Side-chain replacements in a minibinder against an anti-sigma factor antagonist

An arginine sits on one helix of the target, an anti-sigma factor antagonist from Conexibacter, close to a pair of serines and a nonpolar patch of leucine, valine and isoleucine. A 69-residue helical minibinder is modelled against this site. All structures and outcomes here are computed, and none is confirmed by experiment.

Target sequence: MTIEHDIGNAHDGPFGLHAAKLGGTYRMRLRGEFDLAAVETVEDALARAFDGDTQLLEIDLGQLTFLDSSGLRTILEARDRAASSGVRLRLVRGIEPVQRVFAITGLEASLPFADEPCG

Starting binder: SRREAVEELAEEIAENPEVYFVYFLEERNDRLANIFLAYRRGGADDEEVREEFLDLLEEFYGEIERALQ

Backbone model:
């Protein structure tokens, strides 16, 4: 049996994703390592977010431990699709090593990160 | 020389990381994108990462020049 969006790994475990829709908000909480192996899982969840009546897509990076170019590309594609679909995108900041990936690539300012990282 | 041009390109990328990094992602050049991330996270002492980054920049130099320079 596949537990589709629950990866209970505390450290270097596999990727996990939990998605929930509440009203017009579709929330995706990502856990673990967001690399090439995780892309299809994230893309499937994104397709569901954009196939419905979603008004706000929130992608929560707080439980990620690793993010590489495949993960970044997927996030950028989500931003582009949200813009073309009239869906608002919000990113919840990850831990420092993950946020550094956005900072060192120059993408942090161009992505819609929440203003209240410690709130 | 070509290697000198590649080193100049590396400096330009450091000054404009978003432009070049988005290009690497859009072209699905995962080798360059990932080595760039490793280089920027940088153990400053990781000469292997630096040399691999420069080697890959040299390999793709013509494509990058046509697209962005």

At the start, binder Phe21, Leu25 and Leu37 gather around target Leu72, while binder Pro17 and Glu18 meet target Thr105. Binder Asn34 hydrogen-bonds to target Ser69, and binder Arg28 forms a salt bridge with target Glu77. Each variant is made from the current lead and compared with it, beginning with this design.

1. E18I+F36N is disfavored by the calculation. In the lead, binder Glu18 shares a backbone hydrogen bond with target Thr105, rests against Gly106 and Leu107, and hydrogen-bonds to Ser110. Binder Phe36 only grazes target Ile104 and Thr105. The variant has no reliable pose; isoleucine may suit this partly polar edge poorly, but either replacement could be responsible.

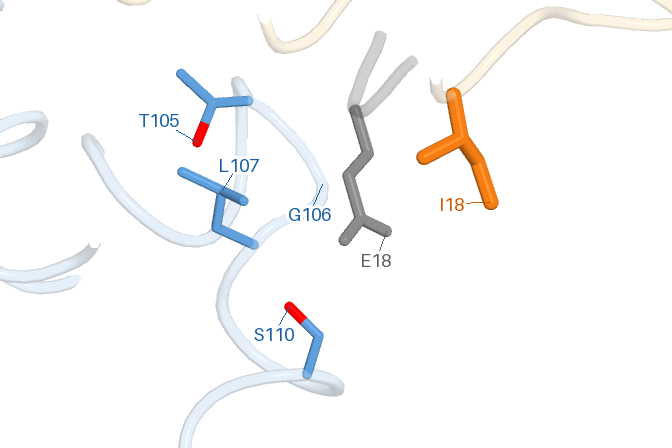
E18I is overlaid on the earlier pose, with the old side chain gray, the new one orange, and target Thr105, Gly106, Leu107 and Ser110 blue. Here and below, any dashes link polar atoms that lie close in one sampled model; the text goes by what most predictions agree on, which may be fewer bonds.

2. With A33G+L37S, predicted binding is weaker. Binder Leu37 lies against target Asp68, Ser69, Leu72, Val101 and Ile104 in the lead, whereas binder Ala33 just brushes Ser69. The variant cannot be placed with confidence. Serine probably leaves the nonpolar patch uncovered, and glycine may also loosen the binder's third helix.

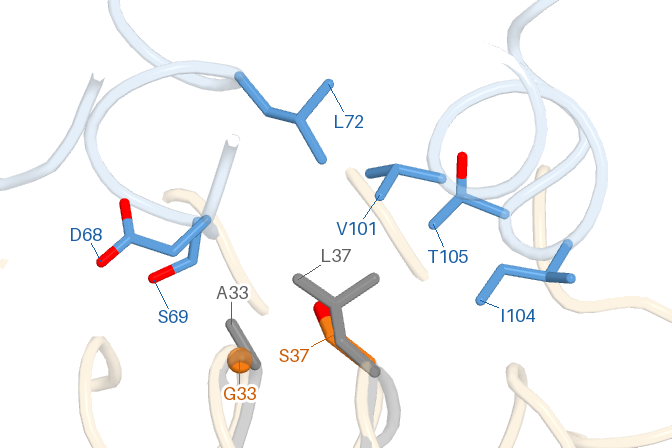
A33G+L37S is overlaid on the earlier pose near target Ser69, Leu72, Val101 and Ile104.

3. D30I+L37M is inferior by the score. It replaces binder Asp30, which lightly touches target Ser69 and Ser70, along with the well-packed Leu37, and no dependable pose results. Methionine is still nonpolar, so the cost may lie in its flexibility, in the lost carboxylate, or in both.

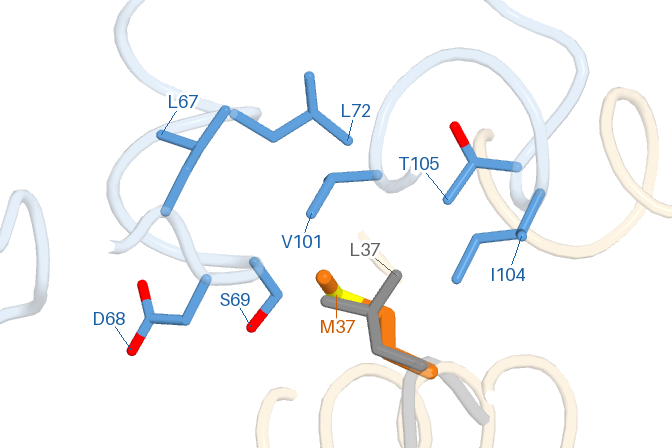
L37M is shown with target Asp68, Leu72, Val101 and Ile104.

4. L25D+F36S+R40I is predicted to be damaging. In the lead, binder Leu25 sits against target Ser69, Leu72 and Arg73, and binder Arg40 lies on target Ile104 and hydrogen-bonds to its backbone. The variant's placement is uncertain. Burying a charge beside target Leu72 is plausibly costly, though the three effects cannot be separated.

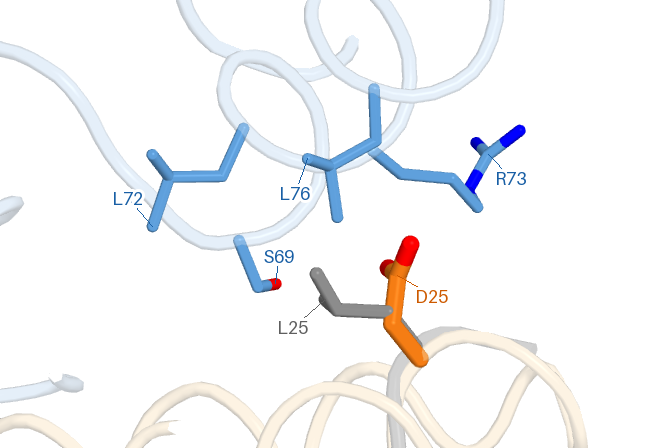
L25D is overlaid on the earlier pose beside target Ser69, Leu72, Arg73 and Leu76.

5. For E18L+L25F, predicted binding is reduced. No trustworthy pose emerges, so the explanation rests on chemistry. Leucine cannot reproduce the hydrogen bond from binder Glu18 to target Ser110, and phenylalanine may be too bulky for the space beside target Leu72 and Arg73.

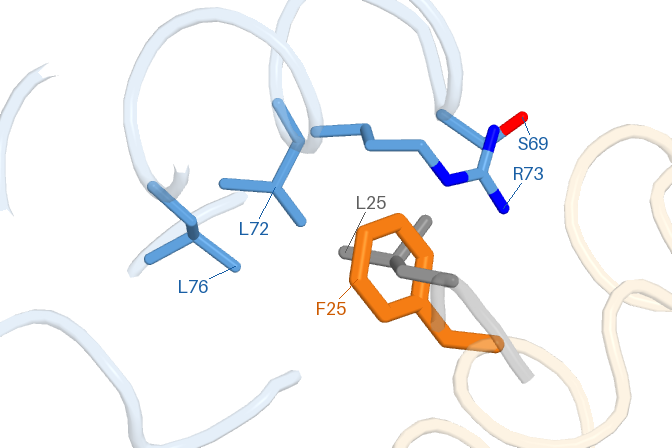
L25F is shown with target Ser69, Leu72, Arg73 and Leu76.

6. E18Q+I35A is favored by the calculation and becomes the current lead. Binder Gln18 keeps the backbone bond to target Thr105 and the packing against Gly106 and Leu107, but loses the bond to Ser110. Binder position 35 has no lasting target contact before or after. Elsewhere, binder Asp30 gains a hydrogen bond to target Ser69 and a salt bridge with Arg73. These may account for the gain, which cannot be assigned to either replacement alone.

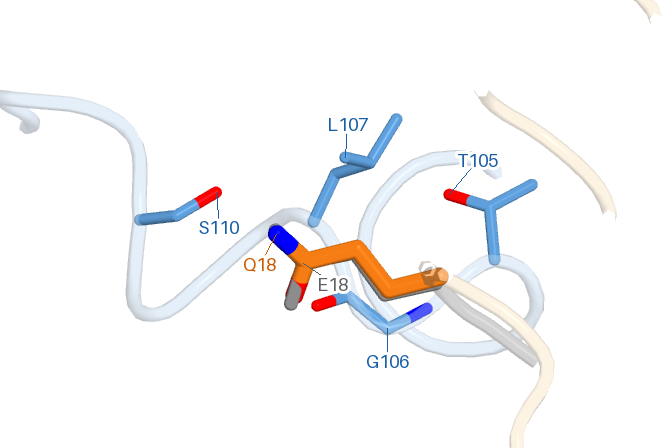
E18Q is shown with target Thr105, Gly106, Leu107 and Ser110.

7. With D30L, predicted binding is much weaker. The bonds from binder Asp30 to target Ser69 and Arg73 disappear, Leu30 finds no stable contact, and the binder adopts a different pose. This suggests that the carboxylate helps to position the binder.

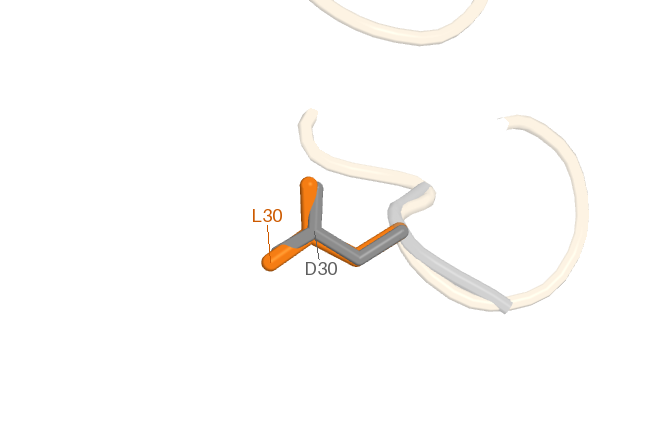
D30L is shown with the old binder overlaid on the new pose and no target residue near enough to draw.

8. L37I is superior by the score and is carried forward. Binder Ile37 still meets target Asp68 and Val101 but gives up leucine's contacts with Leu72 and Ile104. Binder Arg41 trades its hydrogen bond to the backbone of target Leu67 for backbone-mediated bonds with Pro97 and Arg100. Isoleucine branches closer to the main chain and may let the helix settle more comfortably, despite touching less of the target.

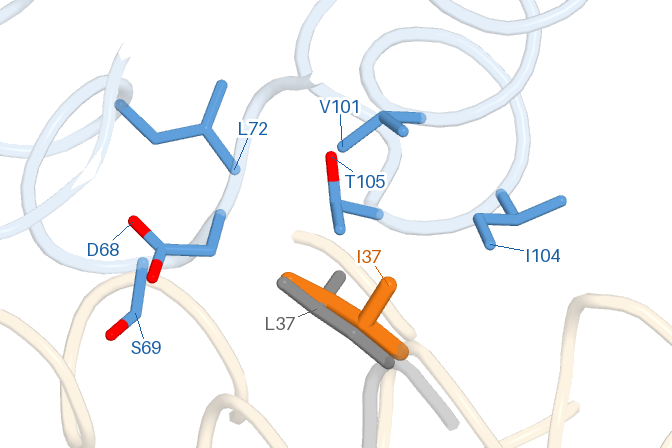
L37I is shown with target Asp68, Leu72, Val101 and Ile104.

9. D30L+R31E+R41A is strongly disfavored. Binder Leu30 merely skims target Ser69 and Ser70, Ala41 lacks the arginine's bonds to target Pro97 and Arg100, and position 31 stays out of steady contact. Binder Arg28 also loses target Arg73 and Glu77, although Ile37 gains contact with target Ser69. Given variant 7, removing Asp30 could explain much of the drop.

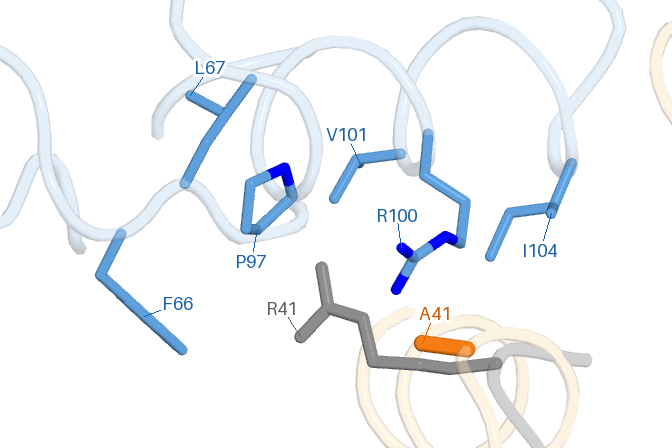
R41A is shown with target Leu67, Pro97, Arg100 and Ile104.

10. L25Y is predicted to be severely damaging. Binder Leu25 fits against target Ser69, Leu72 and Arg73, whereas the tyrosine variant has no credible pose. This single replacement suggests that a large aromatic ring fits poorly here, in keeping with the phenylalanine of variant 5.

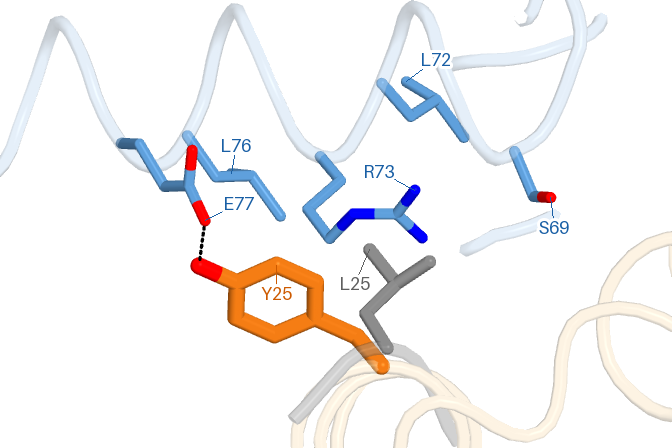
L25Y is shown with target Ser69, Leu72, Arg73, Leu76 and Glu77.

11. D30L, now on the lead containing Ile37, is inferior by the score. Glancing contacts with target Ser69, Ser70 and Arg73 replace the aspartate's hydrogen bond and salt bridge. Binder Arg28 loses its bridge to target Glu77 and binder Arg41 its bond to target Arg100, while Ile37 picks up target Ser69. Asp30 may offset the repulsion between binder Arg28 and target Arg73, steadying the neighboring charges.

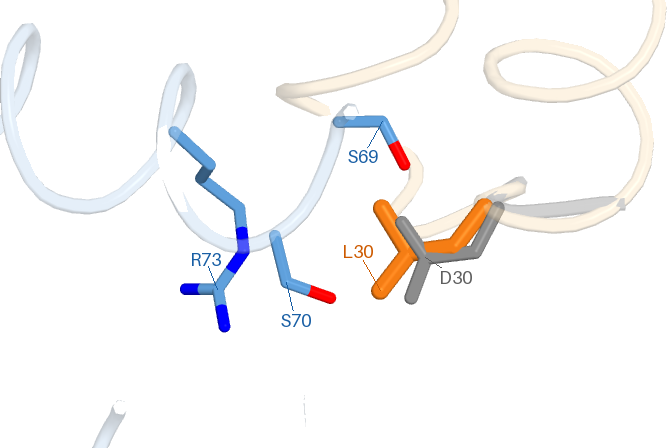
D30L is shown with target Ser69, Ser70 and Arg73.

12. For D30P+N34A, predicted binding is greatly reduced. In the lead, binder Asn34 hydrogen-bonds to both the backbone and the side chain of target Ser69, while Asp30 engages target Ser69 and Arg73. Neither new side chain can make these bonds, and the pose is unresolved. Proline might also alter the start of the third helix.

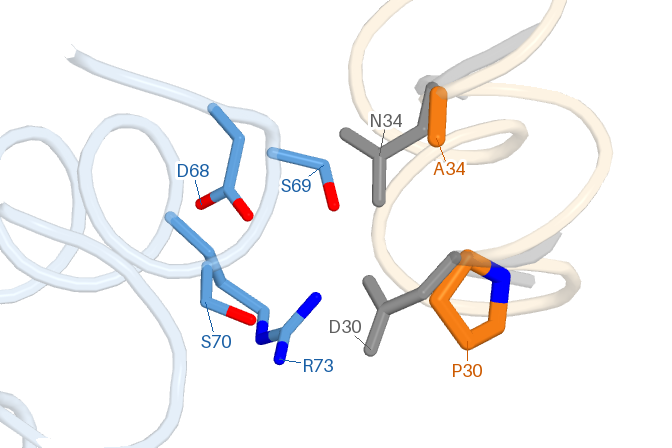
D30P+N34A is overlaid on the earlier pose near target Asp68, Ser69, Ser70 and Arg73.

13. I37W is far inferior by the score. The compact binder Ile37 rests on target Asp68 and Val101, and with tryptophan the calculation finds no convincing placement. The indole ring is probably too large for this part of the interface.

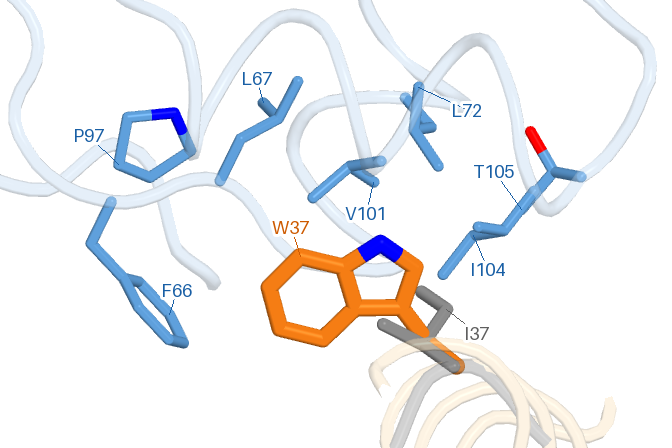
I37W is overlaid on the earlier pose among target Phe66, Leu67, Leu72, Val101 and Ile104.

14. R41A+A44G+E58A is predicted to be advantageous, and all three replacements enter the current lead. Binder Ala41 loses the bond to target Pro97 but retains the backbone hydrogen bond to Arg100, which needs no long side chain. Binder positions 44, in a loop, and 58, in the fourth helix, have no persistent target contact in either form. Binder Leu25 gains a backbone hydrogen bond to target Arg73, which may contribute, but the contacts do not reveal which replacement helps.

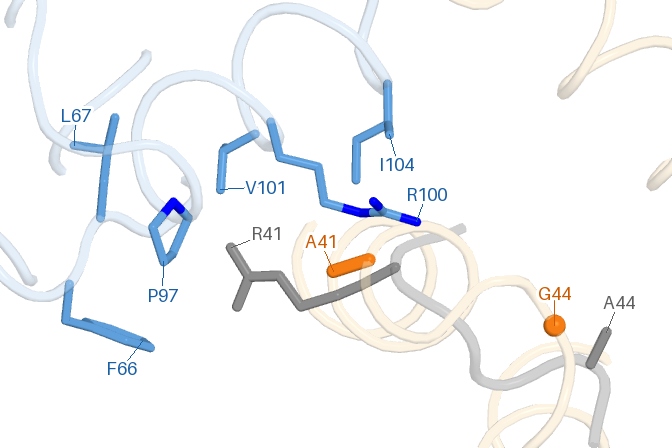
R41A+A44G is shown with target Pro97, Arg100, Val101 and Ile104.

15. D30L+G43E is heavily disfavored by the calculation. Binder position 43 only grazes target Arg100, whether glycine or glutamate. Binder Leu30 forfeits the bonds to target Ser69 and Arg73, and the bridge from binder Arg28 to target Glu77 breaks again. These losses seem the likelier cause, and new packing of binder Ile37 against target Ser69 does not appear to make up for them.

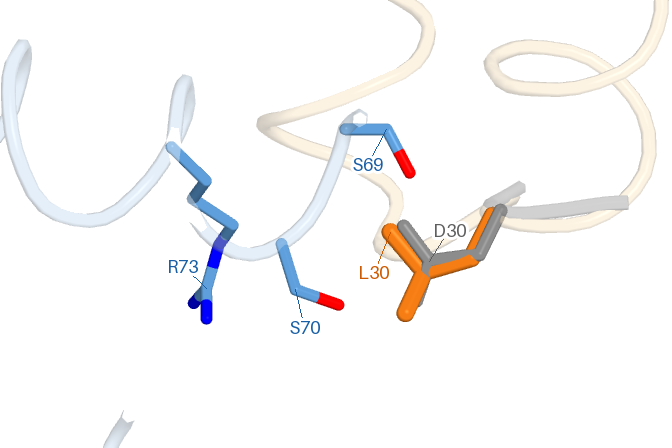
D30L is shown beside target Ser69, Ser70 and Arg73.

16. With E26S+D30L, predicted binding is far weaker. Binder position 26 has no steady target contact either way. Binder Leu30 does rest against target Ser69 this time, but Arg28 loses target Arg73 and Glu77, and Ile37 loses target Asp68. Nonpolar contact at position 30 seems a poor substitute for the aspartate's polar bonds.

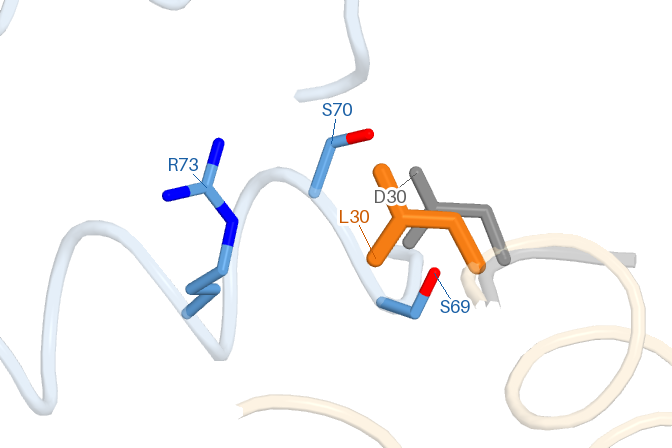
D30L is shown near target Ser69, Ser70 and Arg73.

The best design overall is variant 14, which carries E18Q+I35A+L37I+R41A+A44G+E58A. Its predicted binding is far stronger than that of the start, and its interface is modelled with confidence.

Final binder: SRREAVEELAEEIAENPQVYFVYFLEERNDRLANAFIAYRAGGGDDEEVREEFLDLLAEFYGEIERALQ

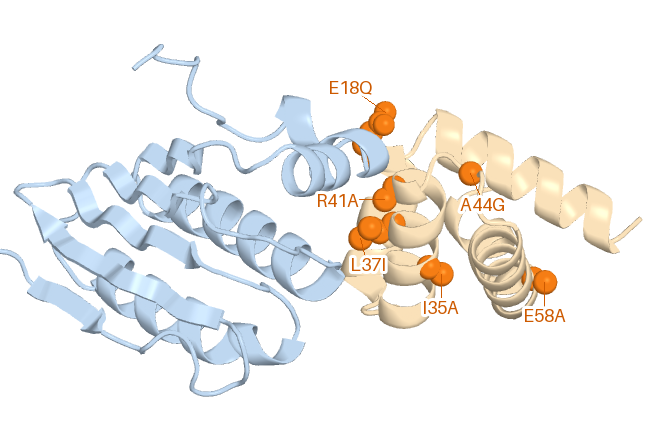
The final complex is shown with the target pale blue, the binder pale orange, and side chains that differ from the start as orange spheres.

Against this target, the predictions favor a closely fitted nonpolar center. Binder Phe21, which is never varied, covers target Leu72, Thr105 and Leu107. Binder positions 25 and 37 do best with medium-sized aliphatic side chains: leucine against target Leu72 and Arg73, and isoleucine against target Asp68, Val101 and Thr105. Tyrosine at 25 and tryptophan at 37 are each strongly disfavored. Small polar residues at these positions also fare poorly, though they appear only alongside other replacements.

Beside that center, the predictions favor a polar network: binder Asp30 paired with target Ser69 and Arg73, binder Asn34 bonded to Ser69, and binder Arg28 bridged to target Glu77. The case for Asp30 is the clearest, since every variant that removes it is disfavored. On weaker evidence from combined replacements, binder position 18 prefers a polar residue such as glutamine to leucine or isoleucine, and alanine suffices at position 41. The main changes to avoid, by these calculations, are aromatic bulk at binder positions 25 and 37 and a nonpolar side chain in place of Asp30.